Nanobody variants against an AbrB family transcriptional regulator

The target, an AbrB family transcriptional regulator from Eubacteriales (possibly one domain of it): MELHGGETIIFNLGDKKVKWRLSKIDTKLVKIFDENGAYKQMPYDNFMELLEKGHAEVLKNDGEDYID

The starting nanobody, numbered sequentially along its chain: EVQLVESGGGLVQPGGSLTLSCAASGFTFSIRNMAWYRQAPGKKRELVAGIASDGDTNYMDSVKGRFTISRDNAKNSVYLQMNSLRAEDTAVYYCATSNDPNFMSWLLNPGIDLWGQGTLVTVSS

Predicted structure:
Amino acid sequence: MELHGGETIIFNLGDKKVKWRLSKIDTKLVKIFDENGAYKQMPYDNFMELLEKGHAEVLKNDGEDYID
Amino acid sequence: EVQLVESGGGLVQPGGSLTLSCAASGFTFSIRNMAWYRQAPGKKRELVAGIASDGDTNYMDSVKGRFTISRDNAKNSVYLQMNSLRAEDTAVYYCATSNDPNFMSWLLNPGIDLWGQGTLVTVSS
């Protein structure tokens, strides 16, 4: 899976889900905007762990960028 | 200055109940999101349940239906009622808070936060 920025990431934890928008990612850091448009970041390894455990899911853009 | 003090841990048989308490001081409790974490021997510290400043709750699947988180802003306290306890619930339980006003953002990527010293819960026959 390649991530380039602009993807929507669904995070789930417990009984809550949020959609965040990926800004930029490299092997050290994930830069992302939360559901309110606020800038957040997390370590790459933390994000990968969330993916592996099913707490994060990448939605494909289907060839379109979401620019709203 | 900022303190969280957990209490209420102990030894309990499987199927039993315990109530944990967390007394907070040194910050404006009513506007803070709060959570309980636990750490079993040989495991990473993990989220158990969280409660937002507005009372919204989030429970991990492993405890949903058995544990209840609550807060009392008048007493600057958070509680964890634990029912139907199992051996896998054995852990040191920690109360936590953060300056991040976004509840999910904090729970997904806990940053520099305040933790208590923990209270031990042992579930054994």
């Amino acid at each position: 899976m390649e991530l380039h920025g602009g993807e929507t990431i669904i995070f789930n934890l417990g009984d809550k889900k949020v959609k965040w928008r990926l800004s930029k990612i490299d092997t050290k850091l994930v830069k992302i905007f939360d559901e309110n448009g606020a800038y957040k970041q997390m370590p790459y390894d933390n994000f990968m762990e969330l993916l592996e455990k099913g707490h994060a899911e990448v939605l494909k853009n289907d060839g379109e960028d979401y620019i709203d | 200055e900022v303190q969280l003090v957990e209490s209420g841990g102990g030894l309990v048989q499987p199927g039993g109940s315990l109530t944990l308490s967390c007394a907070a001081s040194g910050f404006t409790f009513s506007i803070r999101n709060m959570a309980w974490y636990r750490q079993a021997p040989g495991k990473k510290r993990e989220l158990v349940a969280g409660i937002a400043s507005d009372g919204d709750t989030n429970y991990m699947d492993s405890v949903k239906g058995r544990f209840t988180i609550s807060r009392d802003n008048a007493k600057n306290s958070v509680y964890l009622q634990m029912n139907s306890l199992r051996a896998e619930d054995t852990a040191v339980y920690y109360c936590a808070t953060s300056n991040d006003p976004n509840f999910m953002s904090w729970l997904l990527n806990p940053g520099i936060d305040l933790w208590g010293q923990g209270t031990l819960v042992t579930v054994s026959s």

All structures and binding outcomes here are computed predictions, and none has been measured in an experiment.

Problem: In the nanobody's CDR3 loop, S105 lies against target W20 and K40 and hydrogen-bonds to the lysine, while P110 has no lasting contact. With the starting design as the reference, what do S105V and P110F do?

Solution: The design ranks worse, and the reference stays. Its placement on the target is uncertain, so no new contacts can be named. Valine lacks serine's hydroxyl, which may cost the bond to target K40.

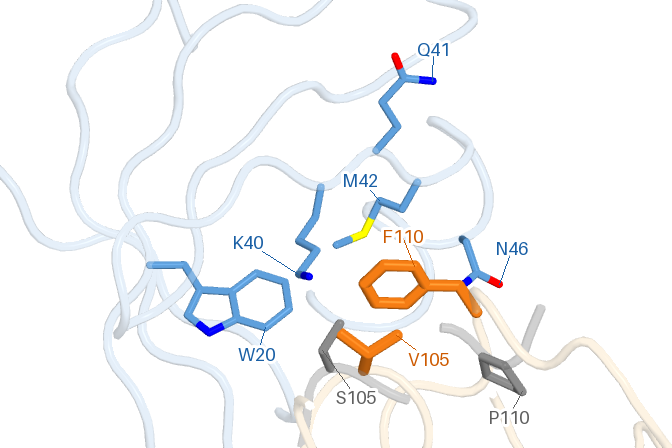
P110F and S105V near target W20, K40, M42 and N46, with old side chains gray, new ones orange and target residues blue. In every panel, a dashed line is a polar contact in that particular model; the text counts only contacts that most of the models share.

Problem: In CDR2, T57 makes a backbone hydrogen bond to target K16. In CDR3, D100 forms a salt bridge with target K40, which the binder's S105 also touches. How do T57P, D100A and S105T fare?

Solution: They are expected to reduce affinity greatly, and no reliable bound arrangement emerges. Proline may distort the CDR2 backbone, and alanine cannot pair with a charge, but neither effect is isolated.

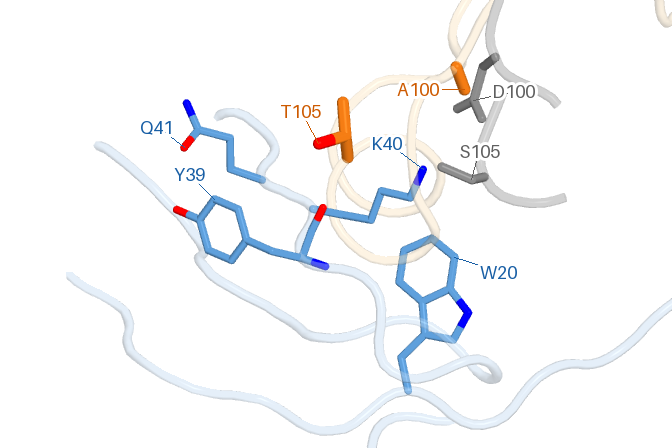
S105T and D100A, overlaid on the reference pose, near target W20, Y39 and K40.

Problem: D100Q and S105W replace the same two binder partners of target K40 with a neutral amide and a large aromatic ring. What follows?

Solution: This design ranks better and becomes the reference. Q100 only grazes target K40, but W105 spreads across target W20, I32, K40, Q41 and M42. The binder's M104 and L107 gain packing, while its N58, L108 and N109 lose hydrogen bonding. Burying the ring plausibly outweighs the lost polar contacts, although the swaps are not tested separately.

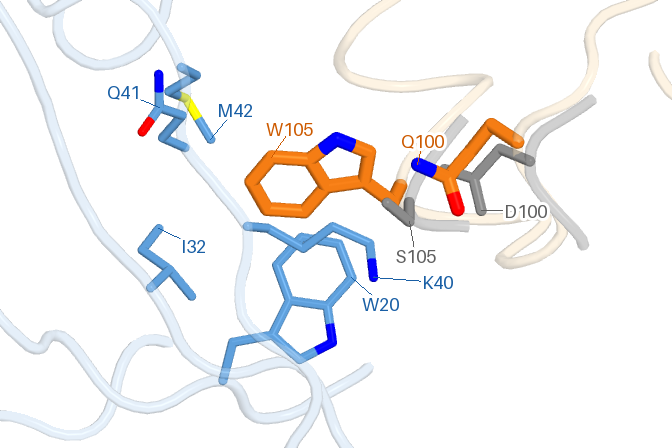
S105W and D100Q beside target W20, I32, K40, Q41 and M42.

Problem: The binder's W105 now covers the patch around target W20, its N109 rests on target M42, and its P110 has no steady partner. What comes of W105V, N109G and P110F?

Solution: The ranking is far worse, and the binding mode is unresolved. Valine and glycine are much smaller than the residues they replace, so the packing around target M42 probably suffers.

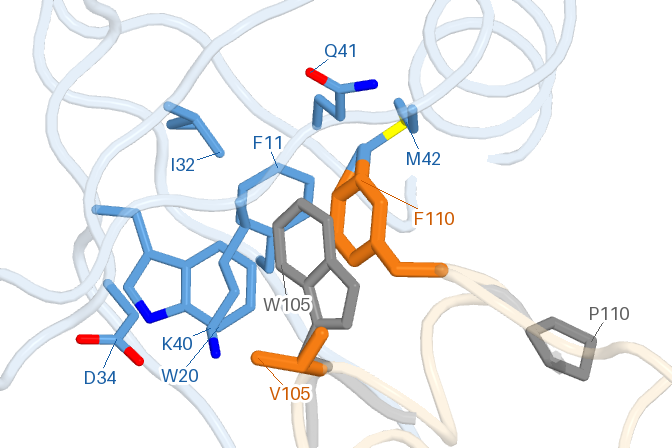
W105V and P110F with target W20, I32, K40 and M42.

Problem: In CDR3, M104 touches target N12, L13, K16, V18 and W20, and L108 touches target F11, L13 and W20. In CDR2, T57 keeps its backbone bond to target K16. Where do T57W, M104T and L108Y rank?

Solution: Far worse than the reference, with no dependable model of the complex. A short, polar threonine and a bulky tyrosine may both fit this largely hydrophobic strand surface poorly, and the tryptophan could also contribute.

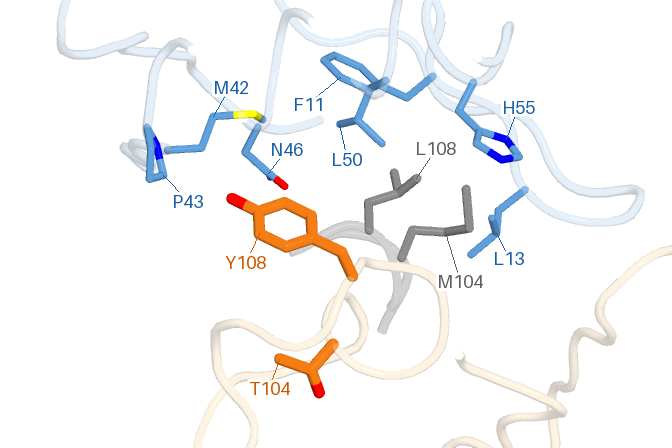
M104T and L108Y, placed on the reference pose, near target F11, L13, M42 and L50.

Problem: Neither W106 nor P110 in CDR3 touches the target consistently. What happens with W106L and P110F?

Solution: Predicted affinity falls sharply, and the nanobody cannot be placed with confidence. The old contacts do not explain this; a change in the loop's shape is one possibility.

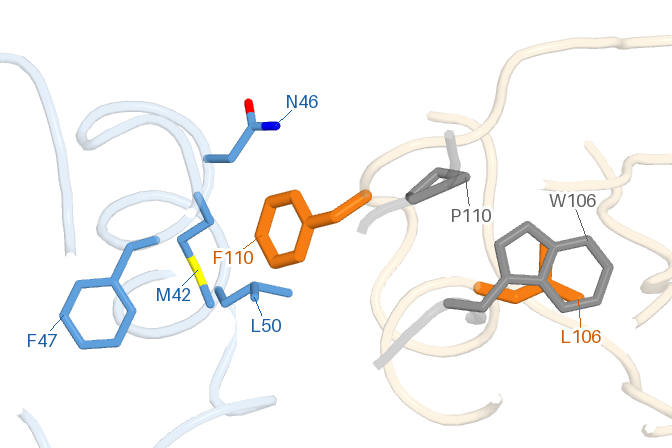
P110F and W106L near target M42, N46, F47 and L50.

Problem: The binder's Q100 brushes target K40, and its N109 leans on target M42. How does a design with Q100D and N109G compare?

Solution: It ranks worse, so neither swap is kept. D100 restores the salt bridge to target K40, but G109 makes no steady contact. Despite some gains elsewhere, W105 loses target I32 and L107 loses target L13. In this setting, the lost packing may outweigh the recovered charge pair.

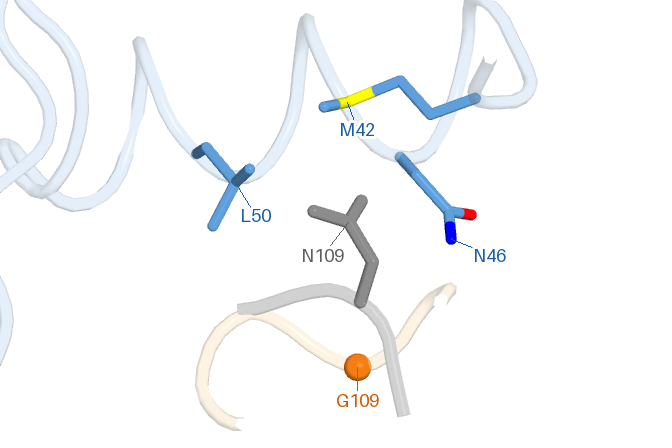
N109G beside target M42, N46 and L50.

Problem: The binder's M104 and W105 both meet target W20, the first also reaching target L13 and V18, the second target K40 and M42. What is the effect of M104Y with W105V?

Solution: The pair is expected to reduce affinity substantially, and its contacts remain uncertain. A rigid ring may not settle where flexible methionine does, while valine would cover much less surface than tryptophan.

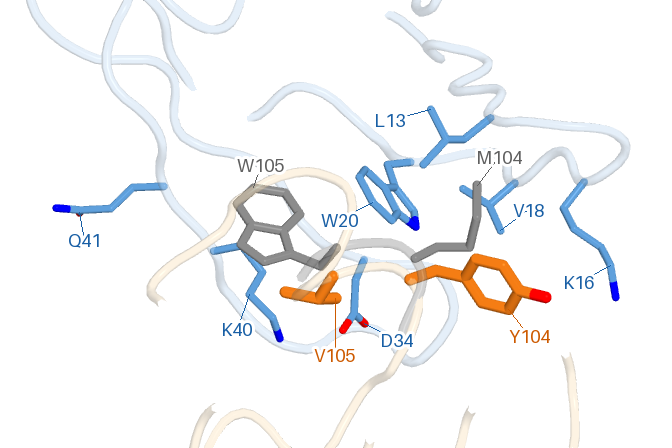
M104Y and W105V, superimposed on the reference pose, with target L13, V18, W20 and K40.

Problem: N58 in CDR2 hydrogen-bonds to the backbone of target L13, and W105 in CDR3 lies against target W20 and M42. What about N58Y and W105Q?

Solution: This design ranks far worse and yields no trustworthy pose. Glutamine is probably a poor substitute for a broad aromatic face, and tyrosine may be unable to reproduce the backbone bond.

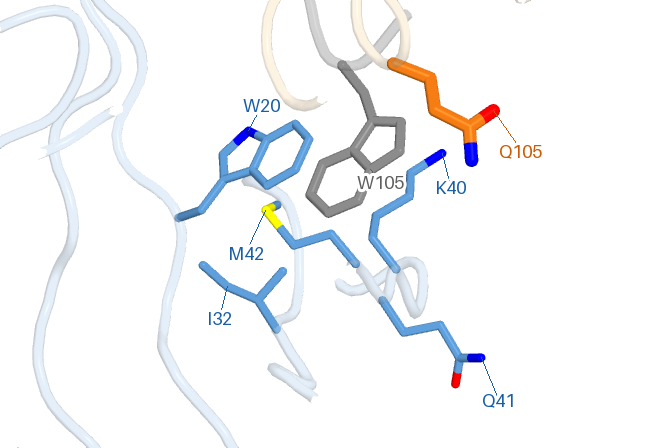
W105Q among target W20, I32, K40, Q41 and M42.

Problem: D56 in CDR2 forms a salt bridge with target K16, and L107 in CDR3 contacts target L13. How do D56N and L107V affect the prediction?

Solution: Expected affinity drops steeply, leaving the bound position in doubt. Asparagine removes the charge and valine shortens the hydrophobic reach, so either swap could be responsible.

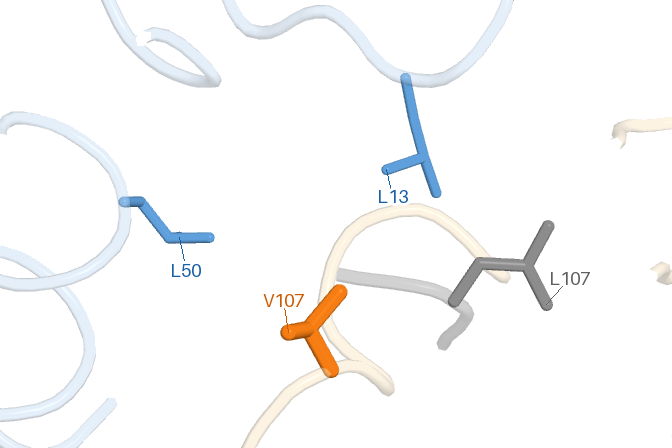
L107V, laid onto the reference pose, near target L13 and L50.

Problem: The binder's T57 and N58 hydrogen-bond to target K16 and L13 respectively, while its L108 sits against target F11, L13 and W20. What do T57V, N58K and L108V bring?

Solution: They rank far worse, without a settled binding mode. The new lysine could be repelled by target K16, and valine at 108 may fall short of the hydrophobic patch.

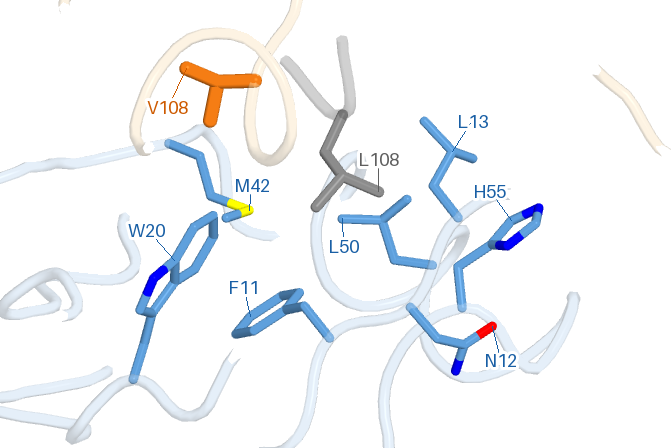
L108V, overlaid on the reference pose, with target F11, L13, W20 and L50.

Problem: In CDR3, Q100 still only skims target K40, and W106 and P110 lack regular partners. What results from combining Q100D, W106L and P110F?

Solution: The combination is expected to enhance affinity greatly and becomes the reference. D100 regains its salt bridge to target K40, despite lying near the like charge of target D34. F110 packs against target M42 and N46, while L106 has no steady contact. The same design with Q100 ranks far worse, so aspartate makes the difference in this background. It may anchor the loop so that the phenyl ring can settle on the target.

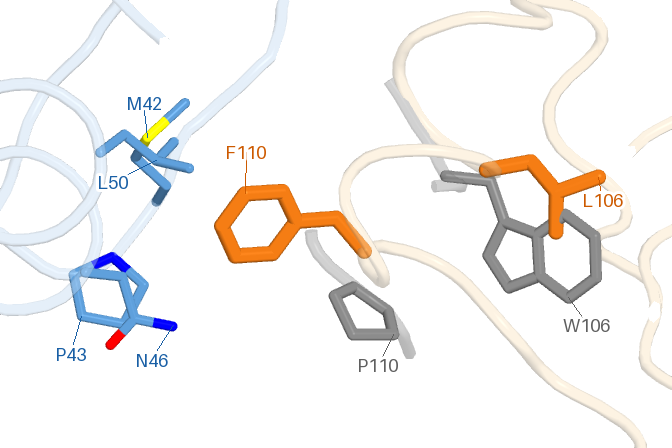
P110F and W106L beside target M42, P43, N46 and L50.

Problem: Y59 in CDR2 lightly touches target G14 and D15, and L107 in CDR3 now only grazes target L13 and K16. How do Y59F and L107K fare?

Solution: The design ranks far worse, and its pose is unreliable. Such faint contacts explain little, though placing a positive charge near hydrophobic target L13 and positive target K16 may be costly.

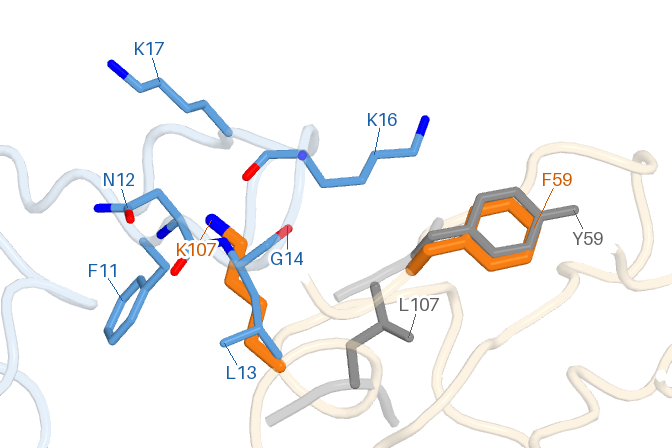
L107K and Y59F, set on the reference pose, near target L13, G14 and K16.

Problem: Along CDR3, N102 hydrogen-bonds to target D34 and E35, W105 covers target W20, K40, Q41 and M42, and F110 meets target M42 and N46. What do N102K, W105S and F110H do?

Solution: They are expected to reduce affinity by a wide margin, and no convincing complex forms in the prediction. Lysine might suit the acidic target residues, but any benefit is probably overwhelmed by losing the tryptophan and making position 110 more polar.

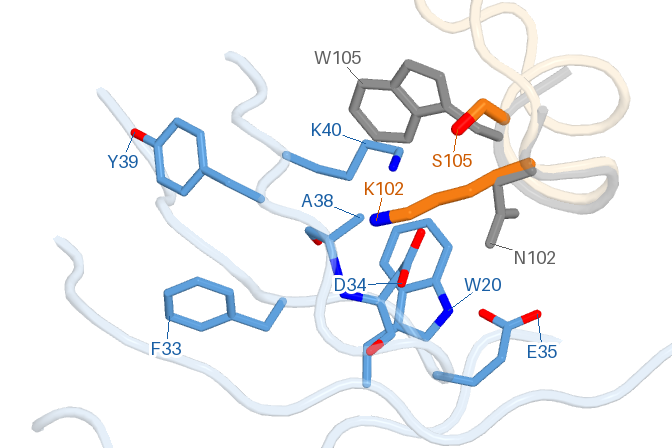
N102K and W105S, superimposed on the reference pose, with target W20, D34, E35 and K40.

Problem: In CDR3, F103 rests on target K16, and M104 contacts target F11, N12, K16, V18 and W20. Where does a design with F103Y and M104W stand?

Solution: It ranks far worse. Y103 has no lasting contact, and W104 adds target L13 and K17 but loses target W20. The binder's N58 also gives up its bond to target D15. The larger ring may displace the loop, so touching more residues need not mean fitting better.

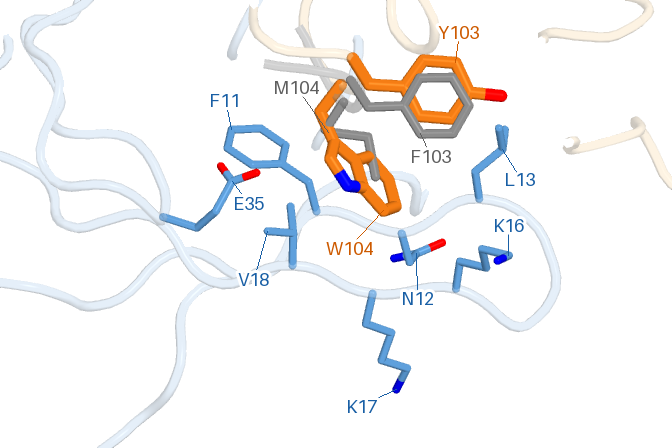
M104W and F103Y near target F11, L13, K16, K17 and V18.

Problem: The binder's N58 now hydrogen-bonds to the backbone of target L13, D15 and K16 and leans on that lysine, while its N109 no longer has a steady partner. What follows from N58V and N109G?

Solution: The design ranks better and takes over as the reference. V58 gives up the hydrogen bonds but still lies against target K16, and G109 makes no regular contact. The binder's M104 and L108 gain packing on target L13 as its framework L47 loses it, which suggests a shift in seating. Glycine may be easier to accept here than before because N109 no longer covers target M42, though neither swap can be credited alone.

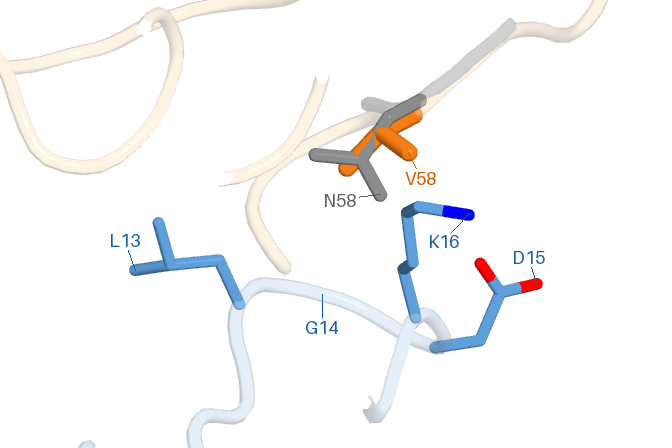
N58V beside target L13, G14, D15 and K16.

Problem: The binder's N102 bonds to target D34 and E35, its F103 touches target K16, and its F110 touches target M42 and N46. How do N102D, F103Y and F110Y compare?

Solution: They rank far worse, and the reference holds. D102 contacts target W20 and K40 but sits near the negative charges of target D34 and E35. Y103 scarcely reaches target K16, while Y110 lies on target M42 and P43 and hydrogen-bonds to target N46. Repulsion in place of hydrogen bonding at position 102 is a likely cause, possibly compounded by looser packing at 103.

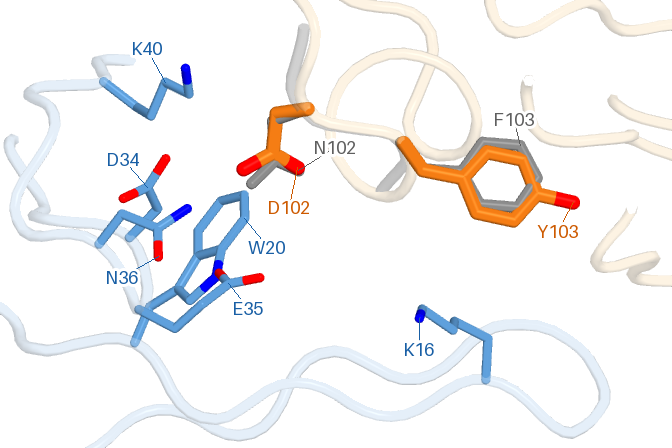
N102D and F103Y with target K16, W20, D34, E35 and K40.

The best design overall carries N58V, S105W, W106L, N109G and P110F, and ranks far better than the start, with a confidently predicted interface.

Its sequence: EVQLVESGGGLVQPGGSLTLSCAASGFTFSIRNMAWYRQAPGKKRELVAGIASDGDTVYMDSVKGRFTISRDNAKNSVYLQMNSLRAEDTAVYYCATSNDPNFMWLLLGFGIDLWGQGTLVTVSS

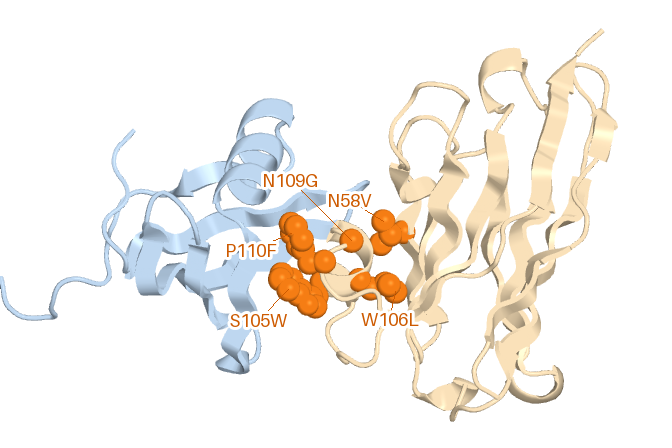
The whole final complex, with the target pale blue, the binder pale orange and side chains that differ from the start as orange spheres.

The predictions favor a hydrophobic CDR3 spread over the target's strands and neighboring helix. Flexible M104 fits the surface around target L13, V18 and W20, and the large ring of W105 covers target W20, K40 and M42. L108 meets target F11, L13 and L50, while F110 covers target M42 and N46. That phenylalanine appears in improved designs only alongside the binder's D100, W105 and L106.

Around this core, the predictions favor complementary polar groups: acidic D100 and D56 opposite target K40 and K16, and neutral N102 bonding to target D34 and E35. The binder's V58 and F103 also pack against target K16. From the framework, K44 and K64 pair with target E49 and D15, and M60 touches target L13.

The designs that rank worse suggest avoiding smaller side chains at binder position 105, aromatic rings or threonine at 104, tyrosine at 103, a charge at 102, loss of the charge at 56, and replacement of the leucines at 107 and 108. Each of these cautions comes from swaps made in combination, and the same swap can fare differently as its neighbors change.